Editing a 76-residue minibinder against a STAS domain-containing protein, trial by trial

The target is a STAS domain-containing protein from Desulfonatronovibrio; the sequence shown may be one domain of it.

Target sequence: MANFEVSSDSTKAVMNLQGNLNVEHASELHRMILETLQKHEVVQIDMSNVESVDLTFLQLVCALYKEAVRGGKRLIFEPIPHRIVKKAEKMGFTEEYTGGYFWKGDVDA

Starting binder sequence: SEEEEEERRIRRKYEVMKAKLAEIKRQVERGLMSPSNRLHRPLFEFSIETLIELAREAGSELLPEIKEVREEFYRR

Modelled complex:
Amino acid sequence: MANFEVSSDSTKAVMNLQGNLNVEHASELHRMILETLQKHEVVQIDMSNVESVDLTFLQLVCALYKEAVRGGKRLIFEPIPHRIVKKAEKMGFTEEYTGGYFWKGDVDA
Amino acid sequence: SEEEEEERRIRRKYEVMKAKLAEIKRQVERGLMSPSNRLHRPLFEFSIETLIELAREAGSELLPEIKEVREEFYRR
């Protein structure tokens, strides 16, 4: 099950995603995030309550970063559970391997 | 040494390739993706292109399996 809440002003939205973000929800997630990007200059995706992701969601993230750049928008995924960052890395989804179209892998500083 | 570093790099690419292939194979076998879906098809093709590149660099013996998964996706 994938759910979200949006908290926004005219320039920034925060989308709080929950549950299992996978191929079965990919079309809905793509549509909702793109619509939010169209309405705001900055969209922050809070993944703290996400239970799982799959390959399709990770590829969707890459596609959404490309769409954000094309539209002159800023897309930010933060915070991201460490287990999800690790899964993405195992599947080759890092900022380096995507040419800059993905979240940063290590957020501890 | 440079040889040890290159071997680690290629091994990492092979491990990434195996993880991606296993997942996309599962999705195709379970009918979770459709070639007529406007989101699924380009995401699937991007995965396949990435897998072919990784295989050429790190494990060309897996190329037949990658191609079989692609054929199965389009059989639907």
């Amino acid at each position: 099950m994938a759910n979200f809440e949006v908290s926004s002003d005219s320039t920034k939205a925060v989308m709080n995603l929950q549950g299992n973000l996978n191929v079965e929800h990919a079309s809905e997630l793509h549509r909702m995030i793109l619509e939010t990007l169209q309405k705001h200059e900055v969209v922050q995706i809070d993944m703290s309550n996400v239970e799982s992701v799959d390959l399709t969601f990770l590829q969707l993230v890459c596609a959404l970063y490309k769409e954000a750049v094309r539209g002159g928008k800023r897309l930010i995924f933060e915070p991201i559970p460490h287990r999800i960052v690790k899964k993405a890395e195992k599947m080759g989804f890092t900022e380096e391997y995507t040419g800059g179209y993905f979240w940063k892998g290590d957020v501890d500083a | 040494s440079e040889e040890e570093e290159e071997e680690r790099r290629i091994r990492r690419k092979y491990e990434v390739m195996k993880a991606k292939l296993a997942e996309i194979k599962r999705q195709v076998e379970r009918g979770l993706m459709s070639p007529s879906n406007r989101l699924h098809r380009p995401l699937f093709e991007f995965s396949i292109e990435t897998l072919i590149e990784l295989a050429r660099e790190a494990g060309s013996e897996l190329l037949p399996e990658i191609k079989e998964v692609r054929e199965e996706f389009y059989r639907r």

Everything below, structures and outcomes alike, was computed by a model and not measured, so whether any of these designs really binds is unknown.

The site on the target has three parts. One is a helical stretch with Val23, Ala26, Ser27 and His30. The second runs from Asp54 in a loop into a helix with Leu55, Thr56, Gln59, Leu60, Ala63 and Glu67. The third includes Glu89, Lys90, Met91, Gly92, Phe93, Glu96 and Tyr97. It is a mixed surface: greasy patches with polar side chains and exposed backbone between them.

The binder covers it with two helices and the loop between them. In the starting model, helix 1 brought Val16, Lys20, Glu23 and Gln27 to the Asp54/Leu55 and Met91 areas. Leu32, in the loop, touched Val23. Helix 2 set Leu39 against Ala26, Ser27, His30 and Leu60, while Leu43, Phe46 and Ser47 met Gln59. Each trial below changed the template, meaning the best design so far.

1. Trial 1 combined K20W + E23L + F46L + S47N. On helix 1, Lys20 packed on the target's Met91 and its side chain hydrogen-bonded to that residue's backbone, while Glu23 lay against Leu55 and Met91 with its negative charge near Asp54. On helix 2, Phe46 packed on Gln59 and Ser47 hydrogen-bonded to it. The combination came out far behind in the prediction, and the template stayed as it was. The variant's pose was too uncertain to read new contacts from. Tryptophan cannot supply lysine's positive charge, which may have hurt, but four edits moved together and none can be singled out.

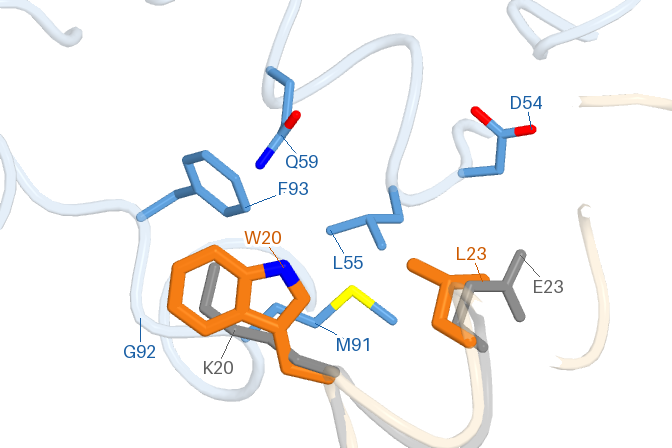
Close-up of K20W and E23L, with the variant laid onto the earlier design's pose; the old side chains are gray, the new ones orange, and the target's residues, including Asp54, Leu55 and Met91, blue. Dashes in these pictures mark polar contacts in a single prediction; some don't hold up in repeat predictions, and the text doesn't count them.

2. Trial 2 was a single edit, L39S. Leu39, on helix 2, packed on the target's Ala26, Ser27, His30 and Leu60. The serine variant fell far behind the template in the prediction and was dropped. No dependable pose came with it, so its contacts are unknown. The likely reason is that serine is small and polar, and gives up most of the greasy surface leucine offered there.

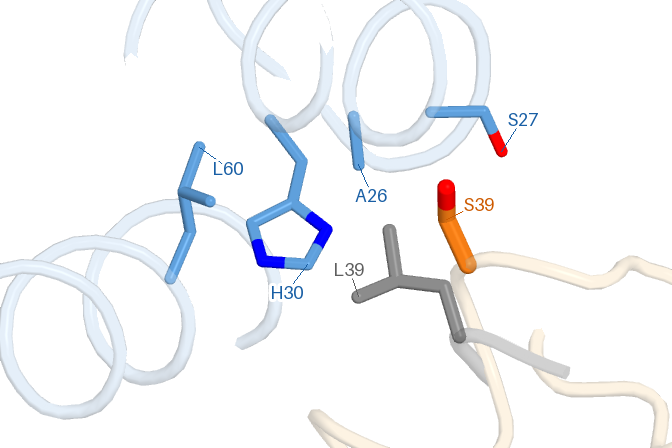
Close-up of L39S with the target's Ala26, Ser27, His30 and Leu60.

3. Trial 3 made the same kind of swap one turn further along helix 2: L43S. Leu43 packed on the target's Gln59. In the prediction this edit, too, came out far behind, and the template was kept. The model did not settle on a pose it could trust. Losing a hydrophobic side chain in the middle of the helix 2 contact is the probable cause.

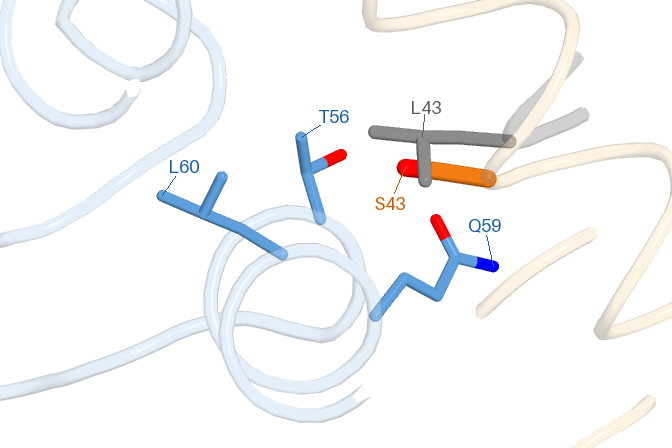
Close-up of L43S with the target's Thr56, Gln59 and Leu60.

4. Trial 4 was L32M, in the loop between the helices, where Leu32 packed on the target's Val23. It came out far ahead in the prediction, and the template now carried Met32. The new side chain packed on the same Val23. The other changes were on helix 1: Lys13 and Val16 now packed on Tyr97, and the hydrogen bond from Lys20's side chain moved from the backbone of Met91 to that of Gly92. Val16 let go of Gly92, and Glu23 of Leu55. These shifts do not plainly explain so large a gain, since leucine and methionine are both hydrophobic and met the same residue.

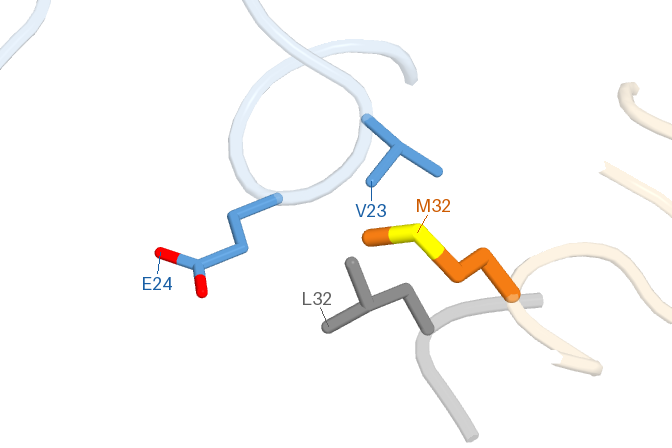
Close-up of L32M with the target's Val23 and Glu24.

5. Trial 5 was Q27L, near the end of helix 1. In the new template Gln27 packed on the target's Leu55 and hydrogen-bonded to Thr56 and Gln59. The edit landed far behind in the prediction, so Gln27 stayed. Where the leucine would sit could not be said with confidence. The plain inference is that leucine, with no polar group on its side chain, cannot make the hydrogen bonds that glutamine made.

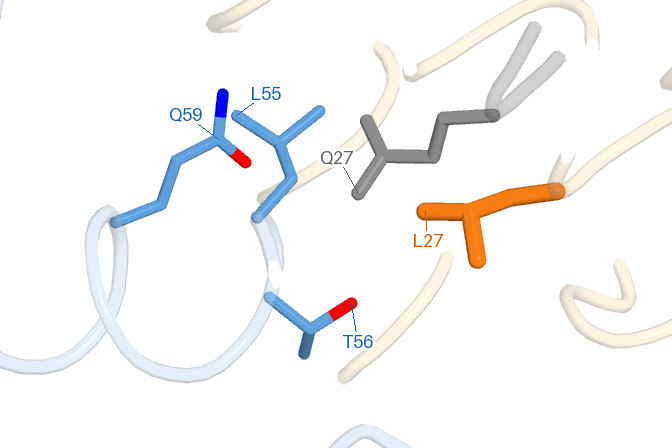
Close-up of Q27L with the target's Leu55, Thr56 and Gln59.

6. Trial 6 was S47I on helix 2, where Ser47 hydrogen-bonded to the target's Gln59. The prediction put it far behind, and serine was retained. The modelled pose was again unreliable. Isoleucine cannot replace serine's hydrogen bond, and it is bulkier; either could have counted against it in this template.

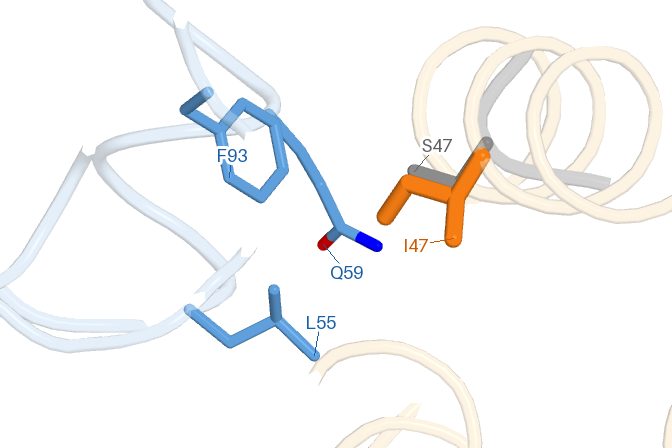
Close-up of S47I, with the variant laid onto the earlier design's pose and the target's Leu55, Gln59 and Phe93 drawn.

7. Trial 7 joined V16I + L39V + F46L + S47I. Val16, on helix 1, packed on the target's Tyr97. On helix 2, Leu39 lay on Ala26, Ser27 and His30, Phe46 packed on Cys62, Lys66 and Thr98, and Ser47 hydrogen-bonded to Gln59. The set came out ahead in the prediction, by a plain margin, and all four edits went into the template. Ile16 now reached Met91 and Gly92 as well as Tyr97, Val39 kept all three of leucine's contacts, Leu46 moved onto Gln59, and Ile47 packed on Leu55 and Gln59. Lys20's side chain returned to the backbone of Met91, and Glu23 regained Leu55, though again close to Asp54. More hydrophobic contact may be the reason. Since S47I alone had failed, its value seems to depend on its partners, but which of them mattered was not tested.

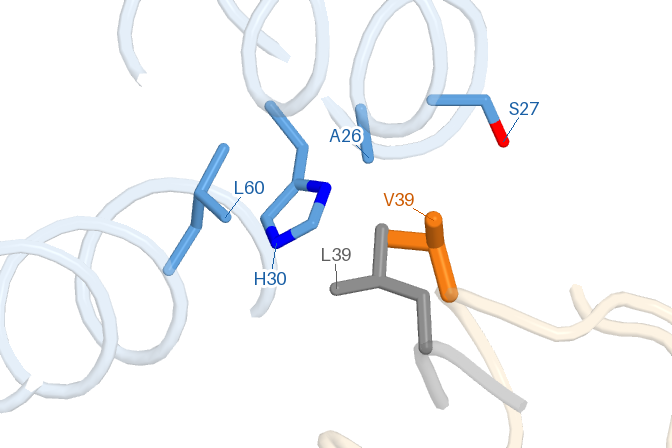
Close-up of L39V with the target's Ala26, Ser27, His30 and Leu60.

8. Trial 8 combined I24V + Q27S + L43I + I47V. On helix 1, Ile24 packed on the target's Leu55, and Gln27 hydrogen-bonded to Asp54 and Thr56. On helix 2, Leu43 packed on Gln59 and Leu60, and Ile47 on Leu55 and Gln59. Taken together they came out far behind in the prediction, and none was kept. No new contacts could be assigned. Three of the four swaps were between similar aliphatic side chains, so the shorter serine at 27 is a natural suspect, but only a suspect.

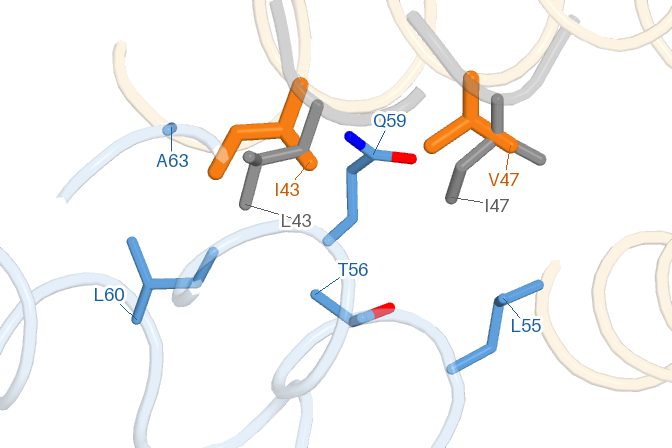
Close-up of L43I and I47V, with the variant laid onto the earlier design's pose and the target's Leu55, Thr56, Gln59, Leu60 and Ala63 drawn.

9. Trial 9 brought N37H + V39A + L46F + I47S. Asn37, in the loop just before helix 2, hydrogen-bonded to the target's Ser27. Val39 packed on Ala26, Ser27 and His30, Leu46 on Gln59, and Ile47 on Leu55 and Gln59. The result was far behind the template in the prediction, which therefore did not change. The pose could not be trusted. Alanine at 39 and serine at 47 both cut hydrophobic surface, a likely part of the loss, although the four effects cannot be separated.

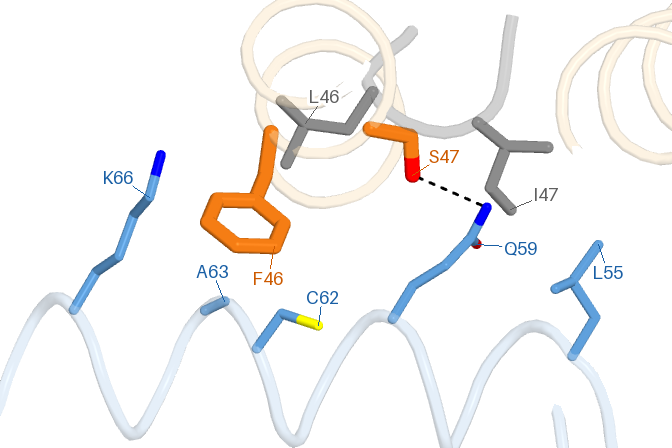
Close-up of I47S and L46F with the target's Leu55, Gln59, Cys62, Ala63 and Lys66.

10. Trial 10 tried E23N + V39T + L43F + L46Y. Glu23, on helix 1, packed on the target's Leu55 and Met91 and its side chain hydrogen-bonded to the backbone of Leu55, all with Asp54's like charge nearby. Val39 touched Ala26, Ser27 and His30; Leu43 packed on Gln59 and Leu60; Leu46 lay on Gln59. This set, too, was predicted to be far behind, and the template held. The model gave no reliable arrangement for it. Two larger aromatic rings on helix 2 may have been hard to fit, but nothing here isolates them from the other edits.

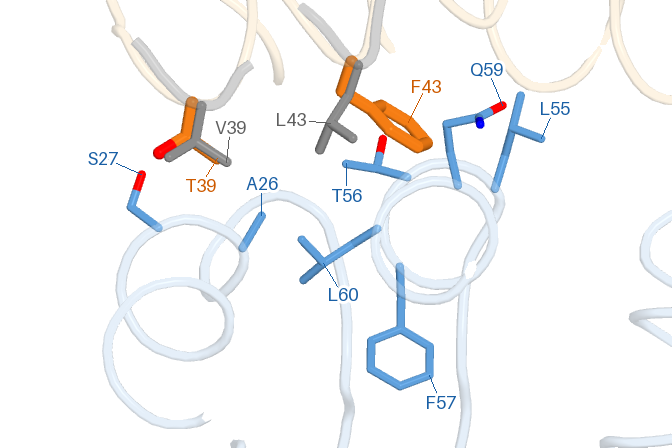
Close-up of L43F and V39T, with the variant laid onto the earlier design's pose and target residues including Ala26, Ser27, Gln59 and Leu60 drawn.

11. Trial 11 was K13L, early in helix 1. In this template Lys13 had no steady contact with the target, though Tyr97 was in its neighborhood. Even so, the edit came out far behind in the prediction, and lysine stayed. The leucine's position was not modelled with confidence. The contacts do not explain the size of the drop; losing a positive charge is the obvious chemical difference, but its role is unproven.

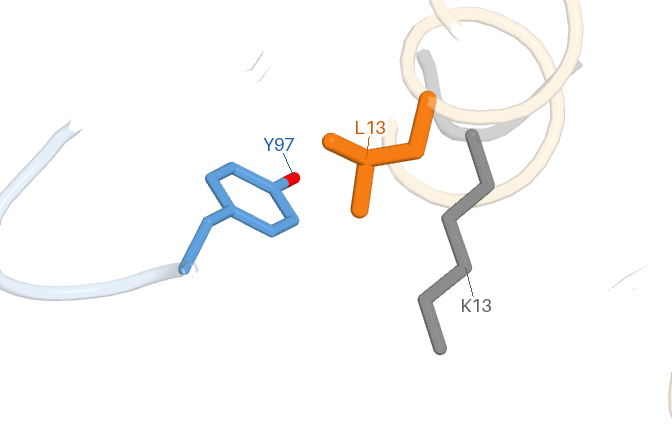
Close-up of K13L, with the variant laid onto the earlier design's pose and the target's Tyr97 drawn.

12. Trial 12 combined M33F + V39I + L46E + I47A. Met33, in the loop, made only marginal contact with the target's Val23 and Thr56. Val39 packed on Ala26, Ser27 and His30, Leu46 on Gln59, and Ile47 on Leu55 and Gln59. The set came out behind in the prediction, plainly though not drastically, and was not carried forward. This time the pose was readable. Phe33 packed on Val23 and Ile39 kept all of valine's contacts, but Glu46 and Ala47 were left with only glancing ones. Elsewhere, Glu23 gained a salt bridge with Lys87, Ala19 met Lys90, and Leu43 formed a backbone hydrogen bond to Gln59 while losing Leu60. The thinner hydrophobic contact at 46 and 47 probably outweighed those gains.

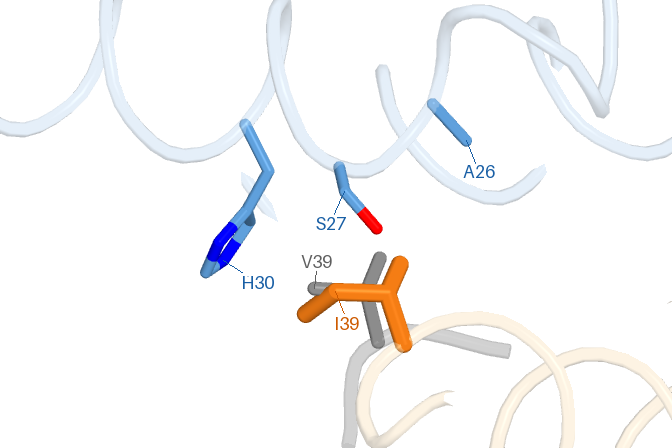
Close-up of V39I with the target's Ala26, Ser27 and His30.

13. Trial 13 returned to helix 1 with K20M alone. Lys20 packed on the target's Met91, and its side chain hydrogen-bonded to that residue's backbone. The methionine variant came out far behind in the prediction, leaving Lys20 in place. Met20 packed on Leu55 instead, and both contacts with Met91 were gone. Methionine has neither lysine's charge nor its hydrogen-bonding group, which probably accounts for much of the loss.

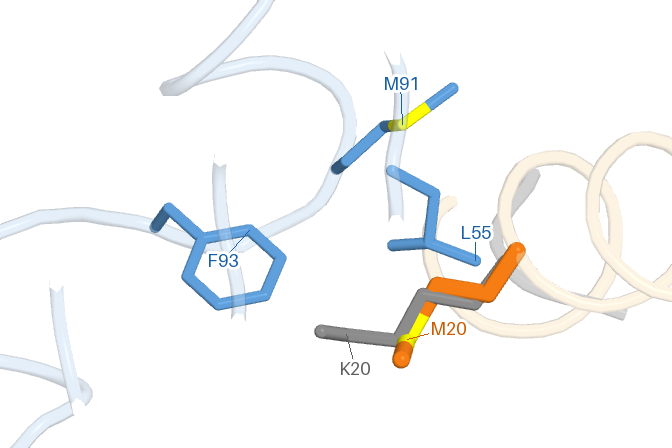
Close-up of K20M with the target's Leu55, Met91 and Phe93.

14. Trial 14 joined R12F + Q27S + N37H + V39F. Arg12, on helix 1, packed on the target's Tyr97, and Gln27 hydrogen-bonded to Asp54 and Thr56. In the loop, Asn37 hydrogen-bonded to Ser27, and on helix 2 Val39 sat on Ala26, Ser27 and His30. The prediction had the group far behind, so the template went on unchanged. No pose was firm enough to describe. Phenylalanine is much larger than valine and may not suit position 39, but the other three edits could equally share the blame.

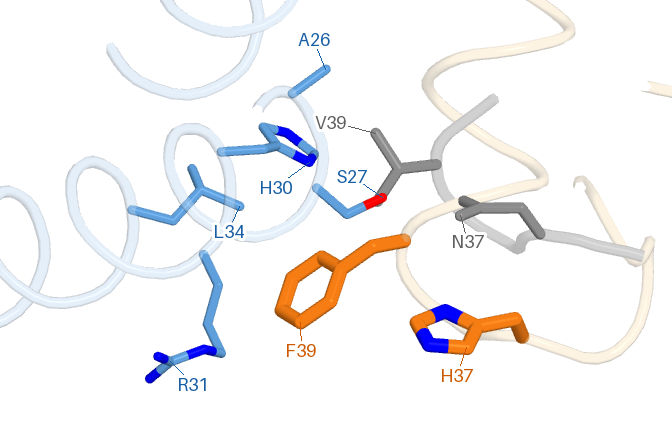
Close-up of V39F and N37H with the target's Ala26, Ser27, His30, Arg31 and Leu34.

15. Trial 15 was V39W by itself, again at the helix 2 position resting on the target's Ala26, Ser27 and His30. It came out far behind in the prediction, and valine was kept. Its pose was not dependable either. Here a single edit carries the whole effect, and the likely reason is size: tryptophan is far bulkier than the valine it replaced.

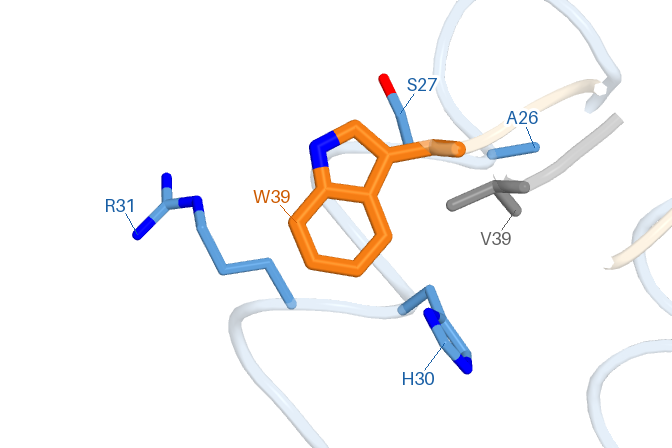
Close-up of V39W with the target's Ala26, Ser27, His30 and Arg31.

16. Trial 16 was M32L, which restored the starting residue in the loop, where Met32 packed on the target's Val23. It came out level with the template in the prediction, and methionine was kept. Leu32 packed on Val23 just as before; the one listed loss was the hydrogen bond from His40's side chain to Val23's backbone. Methionine's large advantage in the earlier template had therefore vanished in this one, which suggests that it depended on the residues around it.

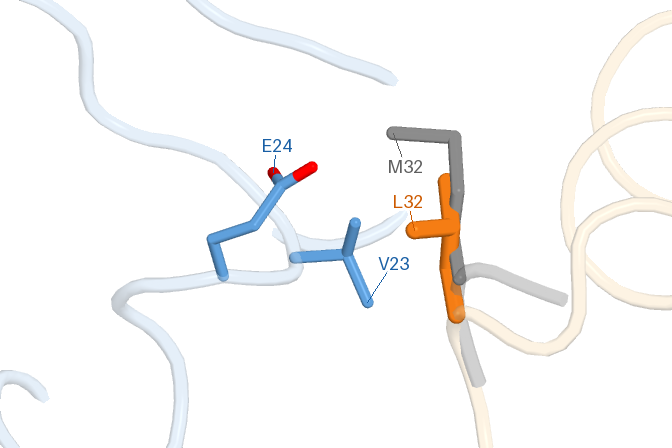
Close-up of M32L with the target's Val23 and Glu24.

17. Trial 17 combined A19K + E23L + I24A + L43Y. On helix 1, Ala19 just grazed the target's Lys90 and Met91. Glu23 packed on Leu55 and Met91, hydrogen-bonded through its side chain to Leu55's backbone and sat near Asp54, while Ile24 packed on Leu55. On helix 2, Leu43 packed on Gln59 and Leu60. The four together were far behind in the prediction, and all were discarded. Their contacts could not be modelled reliably. A new lysine beside the target's Lys90 would put like charges together, one possible cause among several.

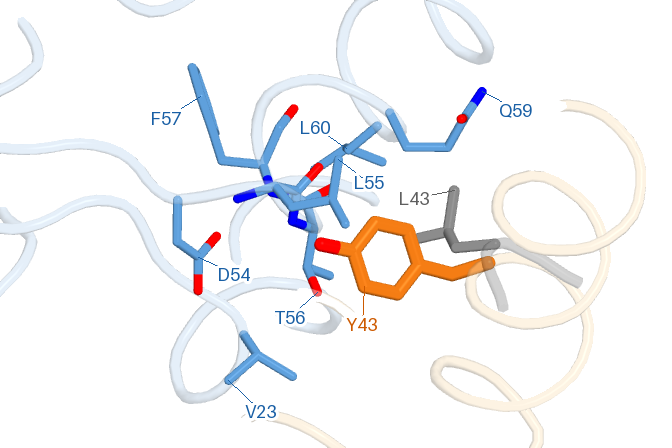
Close-up of L43Y, with the variant laid onto the earlier design's pose and target residues including Thr56, Gln59 and Leu60 drawn.

18. Trial 18 was R12K on helix 1, where Arg12 packed on the target's Tyr97. The prediction hardly separated it from the template, and arginine was kept. Lys12 packed on Tyr97 as well. Both side chains are long and positively charged, which fits the even result.

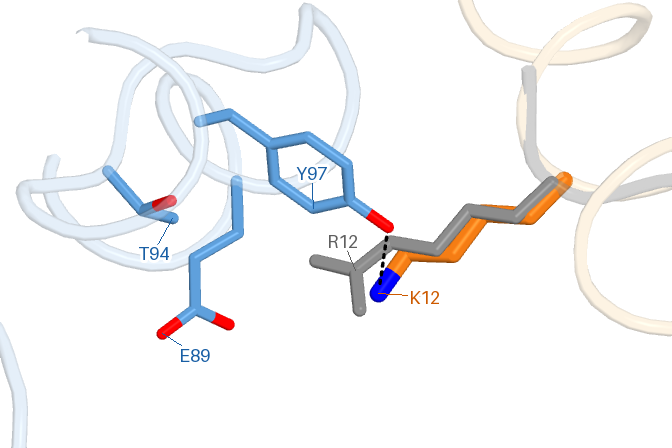
Close-up of R12K with the target's Glu89, Thr94 and Tyr97.

19. Trial 19 was P42W on helix 2. Pro42 had no steady contact with the target. The edit came out ahead in the prediction, by a plain margin, and Trp42 entered the template. It packed on His30, Leu60 and Ala63, while Met33 now packed on Val23 and Leu43 added Thr56. A large aromatic side chain probably gained here by covering target surface that proline had left untouched.

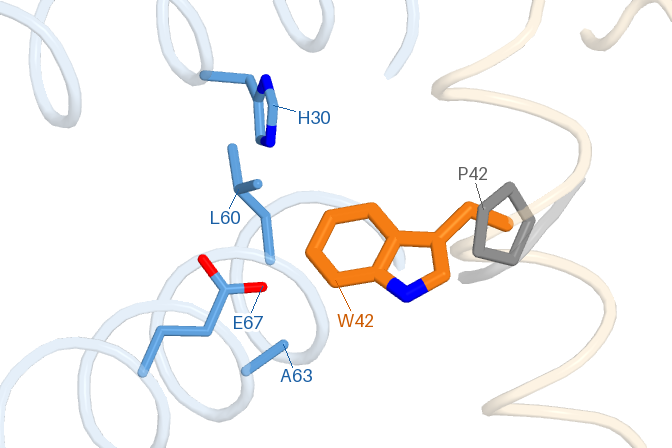
Close-up of P42W with the target's His30, Leu60, Ala63 and Glu67.

The best design overall is therefore the template after trial 19, carrying V16I, L32M, L39V, P42W, F46L and S47I. It came out far ahead of the starting design in the prediction.

Final binder sequence: SEEEEEERRIRRKYEIMKAKLAEIKRQVERGMMSPSNRVHRWLFELIIETLIELAREAGSELLPEIKEVREEFYRR

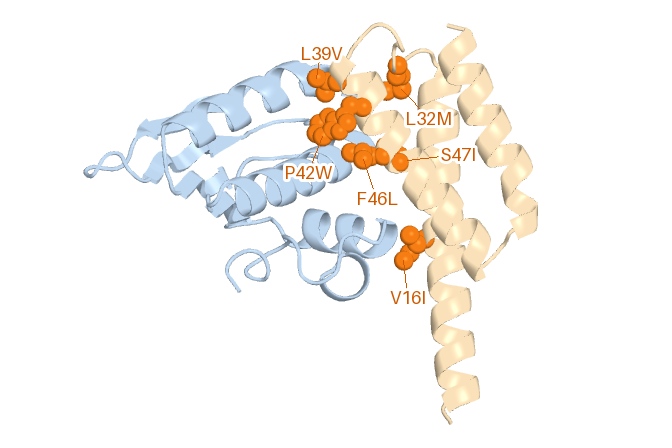
The whole final complex, with the target pale blue, the binder pale orange, and the side chains that differ from the start shown as orange spheres.

What this target wants from a binder, as far as the predictions go, is a greasy helix 2 and a helix 1 that keeps its polar anchors.

On helix 2, the predictions favor a mid-sized aliphatic side chain at 39, against Ala26, Ser27 and His30. Serine and tryptophan each failed there alone; alanine, threonine and phenylalanine failed only in company. Leucine is favored at 43, where serine failed alone and isoleucine, phenylalanine and tyrosine failed within sets. Tryptophan suits 42, over His30, Leu60 and Ala63. Leucine at 46 and isoleucine at 47 belong to the best design, but both depend on context: each also appeared in a losing trial, isoleucine on its own.

On helix 1, the predictions favor Lys20, which reaches the backbone of Met91, and Gln27, which hydrogen-bonds to Asp54 and Thr56. Replacing either with a hydrophobic residue cost a great deal. Lys13 is also worth keeping, though the reason is unclear. At 12, arginine and lysine did equally well beside Tyr97. Ile16 came in with a winning set and was never tested alone. Glu23 sits uncomfortably near Asp54, yet both sets that replaced it lost; whether a better residue exists there remains open.

In the loop, 32 wants a hydrophobic side chain against Val23, with leucine and methionine about equal in the later template. Asn37 hydrogen-bonds to Ser27, and both sets that changed it to histidine fell far behind, without proving that histidine was at fault.

What to avoid, then, is trading the polar anchors at 20 and 27 for grease, putting a small polar residue at 39 or 43, or forcing a bulky ring into 39. An edit that fails alone may still be worth retrying once its neighbors have changed, as position 47 showed.